# Reading a nanobody interface with a LytTR domain

The target is a LytTR family DNA-binding domain-containing protein from Lacihabitans, possibly just one domain of it.

Target sequence: MKQPKILLETQPEMIRHLRADSNYTILFLTDGKRLISGYSLNVFQKLFDDQEFLRINRSNIVHKTFIAEIKLSKSVDSIRLLNNTEIQIPRRRRVEVLEAFSNY

The binder is a 116-residue nanobody, numbered sequentially rather than by an antibody scheme.

Starting binder: EVQLVESGGGLVQAGGSLRLSCAASGSTVSNKAMGWYRQAPGKQRVVVASITSSGVTDYSNSVKGRFTISRDNAKNTVYLQMNSLKPEDTAVYYCWLRDKNGKFYWGQGTQVTVSS

Folding the sequences together gives this model.
């Protein structure tokens, strides 16, 4: 499996969040920059340390250290990042996501 | 056992500054993800500043440019320098630490009250 060239120039800890978008992955950095990769989100998920990154849904991986808040409601569960980005947590992922942050 | 003890809170007028400290025992701070969250009465807790195991920092938009997280490995302490304080910063501030296994620890908190 080819390693994305973008990771040769960007440390994973600079990545706040990754989003699948059509045929590519957008990497949102802590400094506000956006990078675009032709590799799928699954490729990044396999390369990243699951102690530091968490797949929230089909389209999103987040760096756990940059989560600001987990919002639970009767209709929608979501994660809010430090930059106010909100990402829905699918119902089937709720327990797994909460276990990652149970002492938060 | 990991323990975190926050200090440095108090009453301050708007526009003032405070420096919070989080002294750790039972774990080093040098290779851990750490941060600060706050909780105002009747509100859900929210992280305001984070620092990764390698030292990359991030901040909520409400505090960015005013607050600075840092760590001092020799003193095994993490700090939150809070400048240009506003009444909406009033809350109990807790530091947190995530160990290499992903487990979170937090302290008992320190009160920050900002008067207008």
């Amino acid at each position: 499996m080819k390693q994305p060239k973008i990771l040769l120039e960007t440390q994973p800890e600079m990545i706040r969040h990754l989003r699948a978008d059509s045929n590519y992955t957008i990497l949102f950095l802590t400094d506000g920059k956006r990078l675009i990769s032709g590799y799928s989100l699954n490729v990044f998920q396999k390369l990243f340390d699951d102690q530091e990154f968490l797949r929230i849904n089909r389209s999103n991986i987040v760096h756990k250290t940059f989560i600001a808040e987990i919002k639970l409601s009767k209709s929608v569960d979501s994660i809010r990042l430090l930059n106010n980005t909100e990402i829905q947590i699918p119902r089937r992922r709720r327990v797994e996501v909460l276990e990652a942050f149970s002492n938060y | 056992e990991v323990q975190l003890v926050e200090s440095g809170g108090g009453l301050v007028q708007a526009g003032g500054s405070l420096r919070l400290s989080c002294a750790a025992s039972g774990s080093t701070v040098s290779n851990k993800a750490m941060g600060w969250y706050r909780q105002a009465p009747g509100k859900q807790r929210v992280v305001v500043a984070s620092i990764t195991s390698s030292g990359v920092t991030d901040y909520s938009n409400s505090v960015k440019g005013r607050f600075t997280i840092s760590r001092d490995n020799a003193k095994n302490t993490v700090y939150l320098q809070m400048n240009s304080l506003k009444p909406e910063d009033t809350a109990v501030y807790y530091c947190w630490l995530r160990d290499k296994n992903g487990k979170f620890y937090w302290g008992q908190g320190t009160q920050v009250t900002v008067s207008s």

The target's site includes helical E13, M14 and F101, strand residues R16, H63 and A68, and loop residues E52, T65, F66 and L82. All structures and binding outcomes here are computed, not measured.

Changes are always in the binder. Each variant is built from and compared with the reference, the best design so far.

## 1. T52N and F104Y

Problem: In CDR2, T52 hydrogen-bonds to target E13 and packs against E13, T65 and F66. In CDR3, F104 rests on target F101, N103 and Y104. Only variants predicted to improve binding make the budget. Does T52N with F104Y qualify?

Solution: It doesn't; predicted binding falls sharply. No reliable pose emerges, and neither change can be singled out.

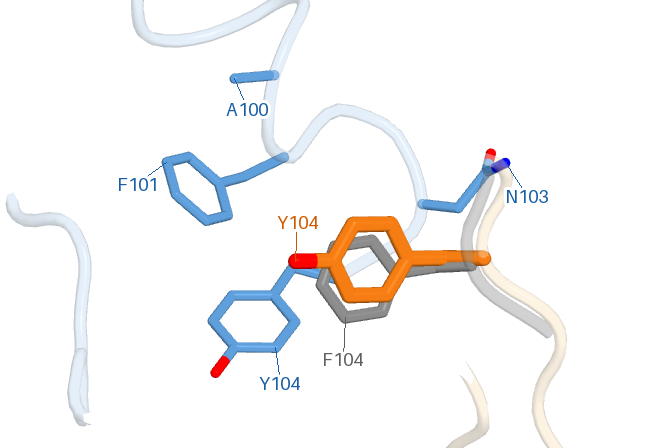
F104Y overlaid on the reference pose near target F101, N103 and Y104, with the old side chain gray, the new one orange and target residues blue. These views use one predicted model apiece and draw its polar contacts as dashes; the description keeps to bonds found in a majority of the models.

## 2. T52N and S53R

Problem: T52 and its neighbor S53 both hydrogen-bond to target E13. Is T52N with S53R predicted to strengthen or weaken the complex?

Solution: It weakens the modelled complex greatly. The binder's placement is uncertain, so contacts offer no explanation.

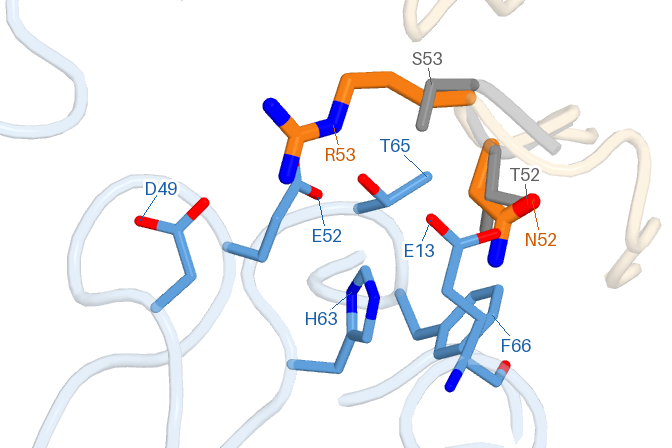
T52N and S53R overlaid on the reference pose near target E13, D49, E52 and H63.

## 3. G55F and V56A

Problem: In CDR2, G55 grazes target E13, while V56 packs against E13 and M14. If the binder carried G55F and V56A, would predicted binding get stronger?

Solution: No, it would be much weaker, with no dependable pose. Losing glycine's flexibility or valine's packing could each be responsible.

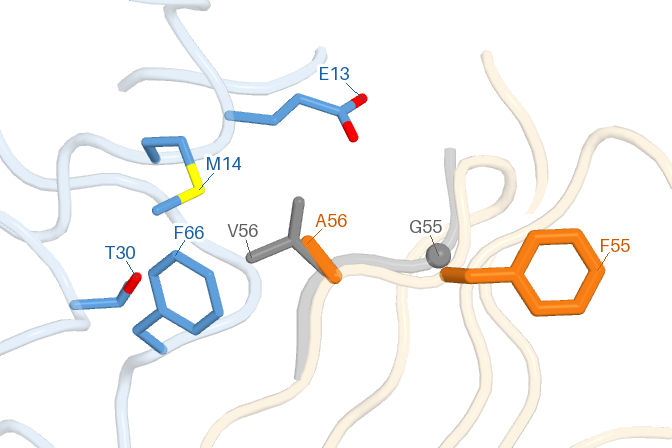
G55F and V56A overlaid on the reference pose near target E13, M14, T30 and F66.

## 4. S50G and S53D

Problem: In CDR2, S50 packs on target T65 and hydrogen-bonds to its backbone; S53 bonds to target E13. Sort S50G with S53D by prediction: stronger binder, weaker binder, or no change.

Solution: Weaker binder, as modelled. G50 loses the backbone bond, and D53 puts negative charge near target E13 and E52. Binder T52 also loses its bond to E13. Both lost bonding and repulsion plausibly contribute.

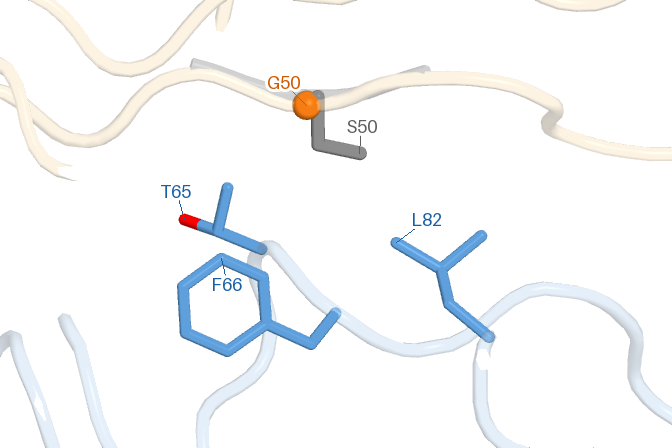
S50G beside target T65, F66 and L82.

## 5. R98F and F104T

Problem: In CDR3, R98 forms a salt bridge with target E52 and a hydrogen bond with T65. F104 lies against target F101, N103 and Y104. R98F with F104T: keep or toss, on predicted binding?

Solution: Toss; predicted binding is far worse, and the pose is unreliable. Phenylalanine cannot make the salt bridge, though F104T may also matter.

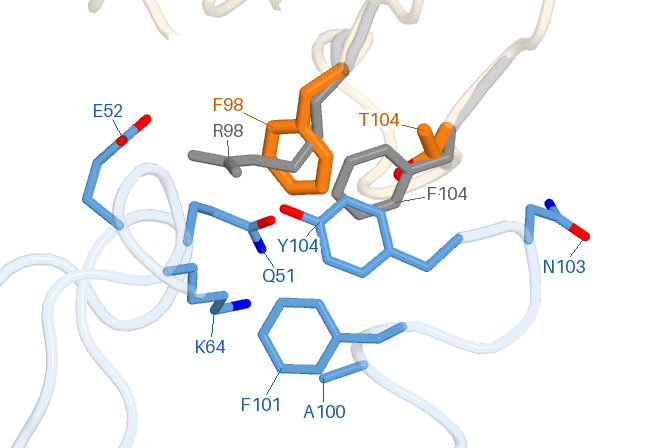
R98F and F104T overlaid on the reference pose near target E52, K64, F101 and Y104.

## 6. T52N

Problem: T52 sits against target E13, T65 and F66, bonding to E13. Is predicted binding preserved, improved, or reduced following T52N alone?

Solution: Greatly reduced, with no trustworthy pose. In this background T52N suffices to spoil the prediction, so it may also account for variants 1 and 2.

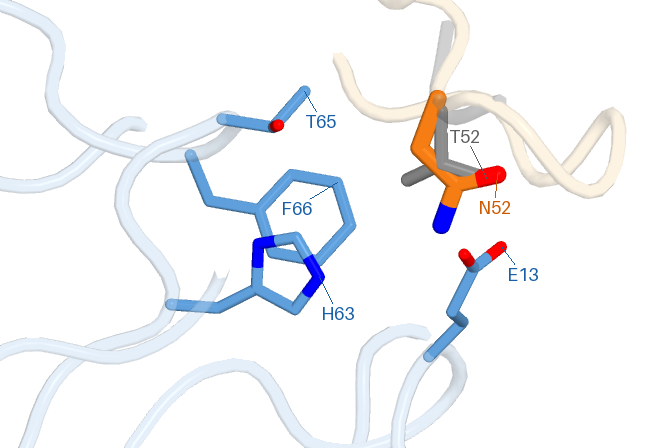
T52N overlaid on the reference pose near target E13, H63, T65 and F66.

## 7. S53R and F104G

Problem: S53 bonds to target E13, and F104 covers target F101, N103 and Y104. Does S53R with F104G earn a place in a budget reserved for predicted gains?

Solution: It does; predicted binding goes up, and this becomes the reference. R53 forms salt bridges with target D49 and E52, while its backbone bonds to E13. G104 makes a backbone-to-backbone hydrogen bond with target N103. Positive charge likely suits this acidic patch, but the changes share the credit.

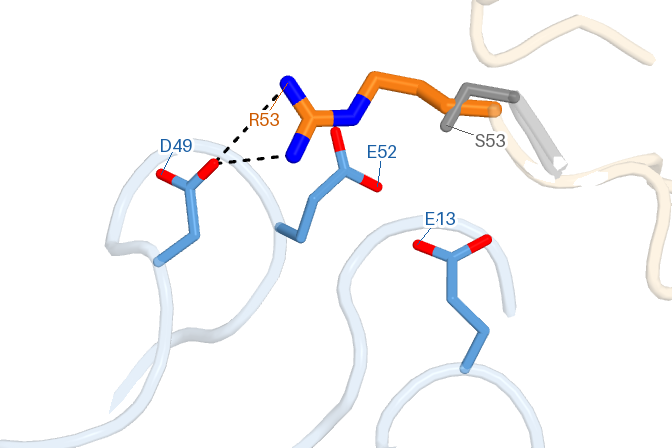
S53R beside target E13, D49 and E52.

## 8. T52N

Problem: With R53 and G104 in place, T52 still bonds to target E13 and packs on E13, T65 and F66. Does T52N strengthen or weaken this modelled complex?

Solution: It strengthens it, giving a new reference. N52 hydrogen-bonds to target H63 and the E13 backbone, and packs on H63, T65 and F66, although binder S54 loses its bonds to E13. This design differs from variant 2 only by F104G, so asparagine's benefit appears to depend on the rest of the binder.

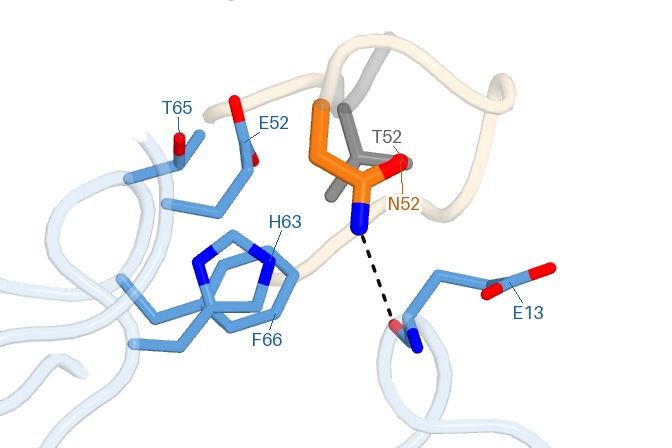
T52N beside target E13, H63, T65 and F66.

## 9. D58Y and K100L

Problem: In CDR2, D58 forms a salt bridge with target R16 and packs on F66 and L82. In CDR3, K100 brushes target Q51. Would D58Y with K100L make predicted binding stronger?

Solution: No, it would weaken severely, leaving no credible pose. Losing the salt bridge is a likely cause, but K100L is not cleared.

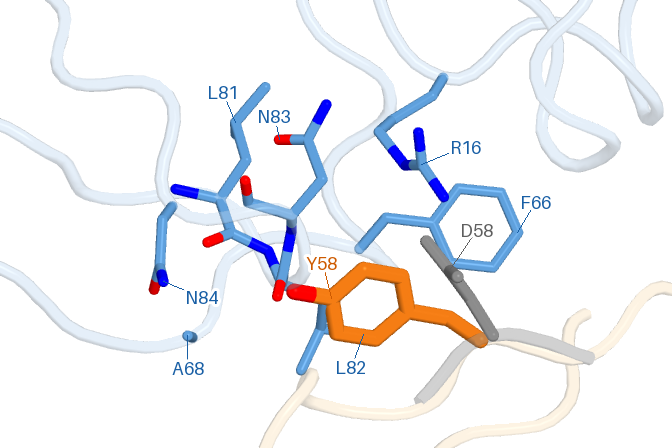
D58Y overlaid on the reference pose near target R16, F66 and L82.

## 10. S54G and G104Y

Problem: In CDR2, S54 packs on target E13. In this reference model, G104 only skims target N103. Which bin fits the prediction for S54G with G104Y: stronger, weaker, or no change?

Solution: Stronger predicted binder, and both changes carry forward. Binder Y104 packs on target F101 and hydrogen-bonds to its backbone. G54 hardly contacts target E13, but N52 now packs there. Binder R45 loses its bond to the backbone of target Y104. Tyrosine's ring and hydroxyl may drive the gain, though glycine could help the loop settle.

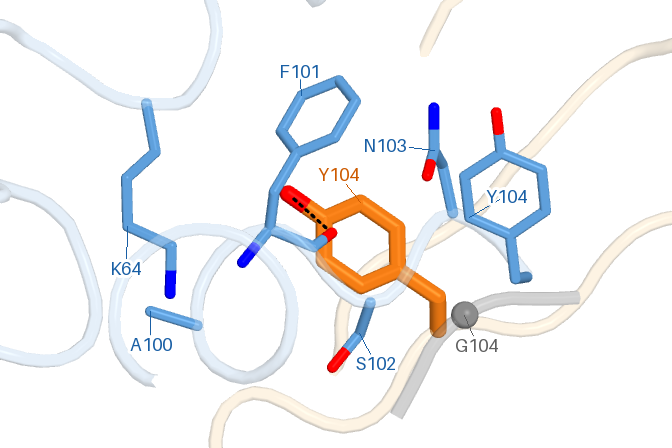
G104Y beside target K64, F101, N103 and Y104.

## 11. G102R

Problem: In CDR3, the G102 backbone hydrogen-bonds to target Q51. G102R: keep or toss, going by predicted binding?

Solution: Toss; predicted binding worsens greatly, and the docking is uncertain. The loop may need glycine's flexibility or lack room for arginine.

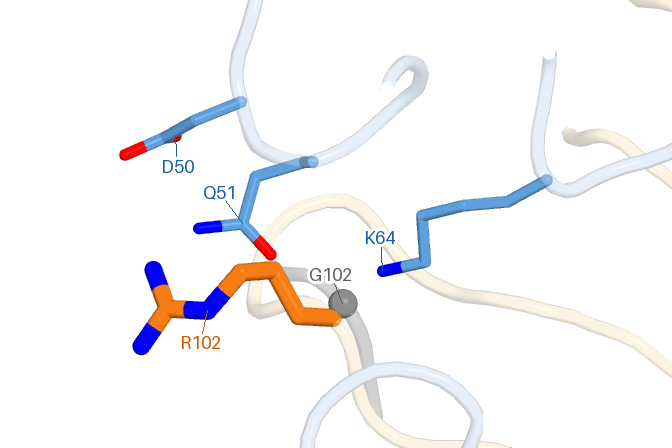
G102R overlaid on the reference pose near target D50, Q51 and K64.

## 12. D58S

Problem: D58 pairs with target R16 and rests on F66 and L82. Does D58S preserve, improve, or reduce predicted binding?

Solution: It reduces it sharply, with no reliable pose. Serine is small and polar but uncharged, so this single change suggests that the salt bridge matters.

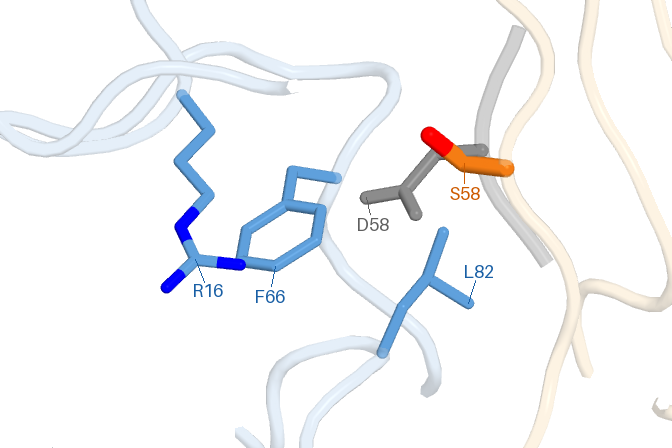
D58S beside target R16, F66 and L82.

## 13. D58Y and R98V

Problem: D58 pairs with target R16. R98 pairs with target E52, bonds to T65 and packs on the like-charged K64. If only predicted improvements are funded, does D58Y with R98V qualify?

Solution: It doesn't; predicted binding drops steeply, without a convincing pose. Both replacements are uncharged, and either lost salt bridge could be the cause.

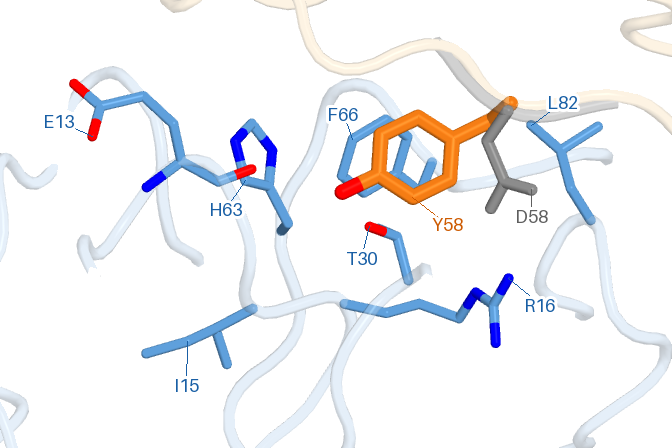
D58Y overlaid on the reference pose near target R16, F66 and L82.

## 14. R53S and D58E

Problem: R53 forms salt bridges with target D49 and E52, and D58 with target R16. Is R53S with D58E expected to strengthen or weaken the complex?

Solution: It weakens the modelled complex greatly. The pose shifts, and neither new residue holds a consistent target contact. Glutamate keeps the charge but may be too long; losing R53 could equally explain the result.

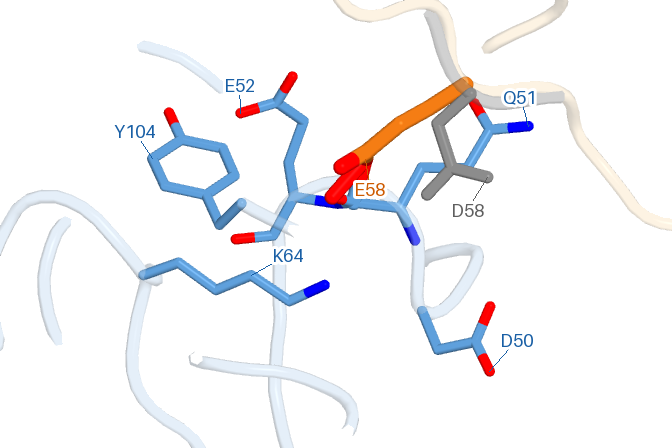
D58E with the old binder overlaid on the new pose, showing target D50, Q51, E52, K64 and Y104.

## 15. V56L

Problem: V56 now nestles among target E13, M14, T30 and F66. If the binder carried V56L, would predicted binding get stronger?

Solution: No, it would be far weaker, and the pose is doubtful. Leucine is also hydrophobic, but its extra length and different branching may not fit.

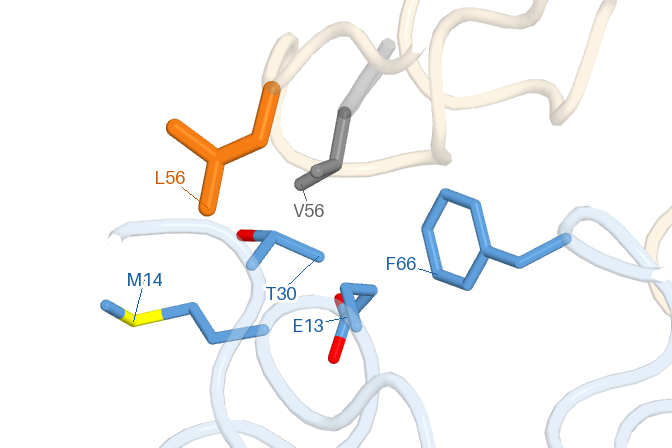
V56L beside target E13, M14, T30 and F66.

## 16. R98P

Problem: R98 reaches target E52, K64 and T65. Sort R98P by prediction: stronger binder, weaker binder, or no change.

Solution: A much weaker predicted binder. P98 makes no lasting target contact. Proline cannot supply arginine's salt bridge or hydrogen bond, and may also distort CDR3.

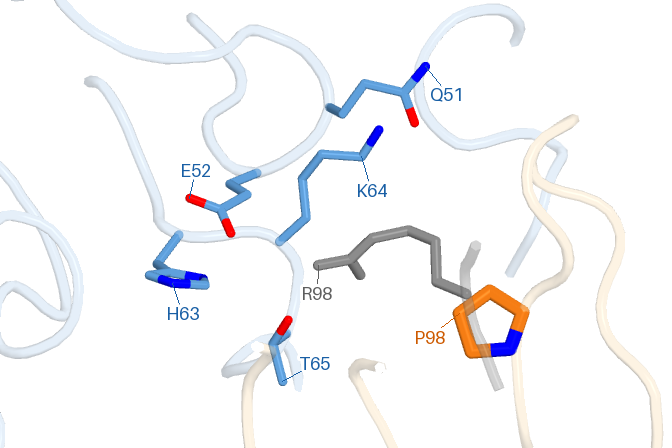
R98P beside target E52, K64 and T65.

## 17. S50D

Problem: S50 lies against target T65 and bonds to its backbone. S50D: keep or toss, as modelled?

Solution: Toss; predicted binding is far worse, with no dependable pose. Aspartate probably brings a poorly accommodated charge, and like glycine it lacks serine's hydroxyl.

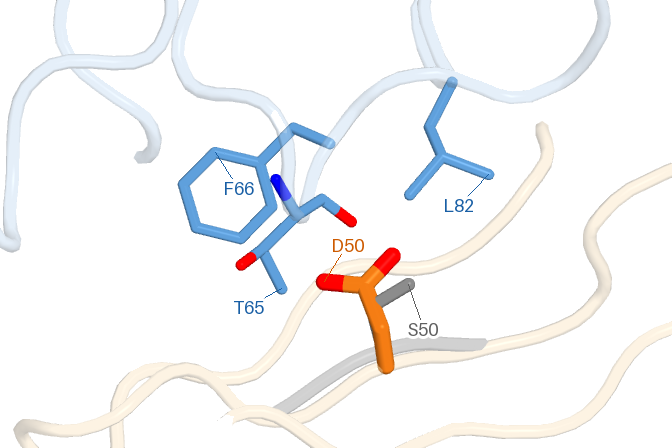
S50D overlaid on the reference pose near target T65, F66 and L82.

## 18. I51Y and R98N

Problem: In CDR2, I51 grazes target T65, while R98 engages target E52, K64 and T65. Is predicted binding preserved, improved, or reduced following I51Y with R98N?

Solution: Reduced. Y51 remains peripheral, and N98 only brushes target Q51. Binder A33, N52 and Y104 lose packing on target T65, E13 and F101, respectively. Losing arginine's reach and charge is the likelier cause, though it is not isolated.

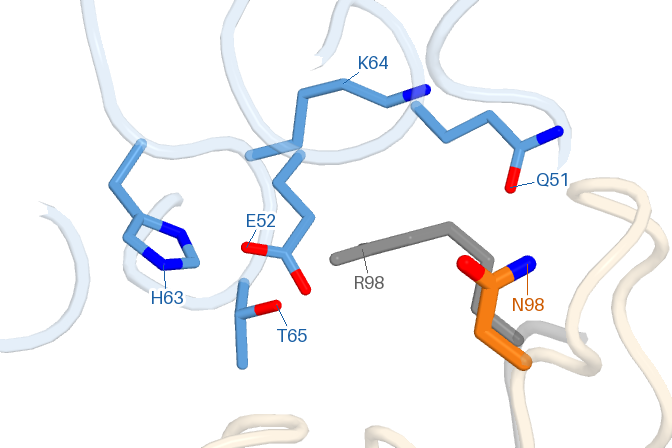
R98N beside target Q51, E52, K64 and T65.

## 19. D58Y and Y104F

Problem: D58 pairs with target R16. Binder Y104 packs on target F101 and bonds to its backbone. Does D58Y with Y104F fit a budget for predicted improvements only?

Solution: It doesn't; predicted binding falls heavily, and no pose is reliable. Every variant replacing D58 fares badly, so this says little about tyrosine's hydroxyl at 104.

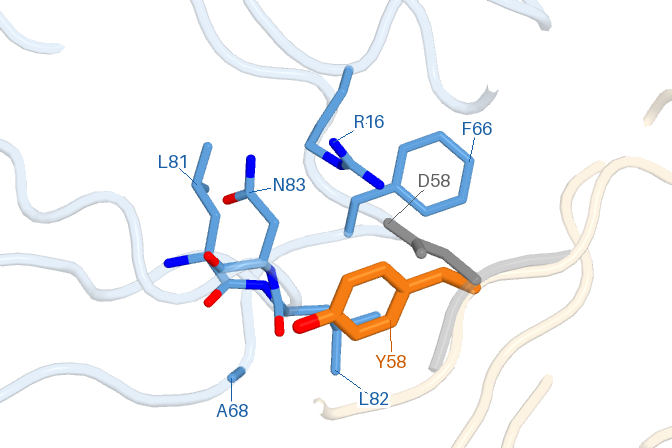
D58Y overlaid on the reference pose near target R16, F66 and L82.

## What this target wants

The best design is variant 10, carrying T52N, S53R, S54G and F104Y relative to the start. Its predicted binding is far better than the starting binder's, and its interface is modelled with confidence.

Final binder: EVQLVESGGGLVQAGGSLRLSCAASGSTVSNKAMGWYRQAPGKQRVVVASINRGGVTDYSNSVKGRFTISRDNAKNTVYLQMNSLKPEDTAVYYCWLRDKNGKYYWGQGTQVTVSS

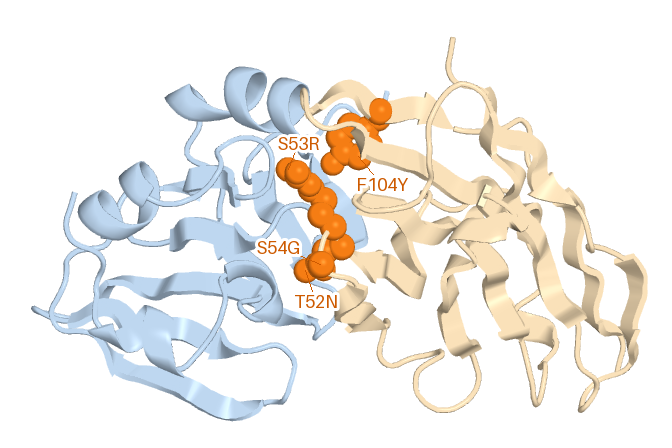
The final complex, with the target pale blue, the binder pale orange and side chains that differ from the start as orange spheres.

The predictions favor complementary charges: binder R53 facing target D49 and E52, R98 reaching target E52, and D58 meeting target R16. Between them, they favor compact side chains: S50 bonding to the target T65 backbone, V56 packing by target M14 and F66, and N52 bonding to target H63 and E13. N52 helps only once both S53R and F104G have been introduced, and it stays when 104 becomes tyrosine.

In CDR3, the models favor glycine at 102 and tyrosine at 104 against target F101, although that tyrosine's gain is shared with G54. Framework V46 and V47 pack on target A68 but are never varied.

The predictions argue against removing the salt bridges, placing aspartate at 50 or 53, and enlarging 56 or 102. They also show that a change rejected in one background can be favored in another.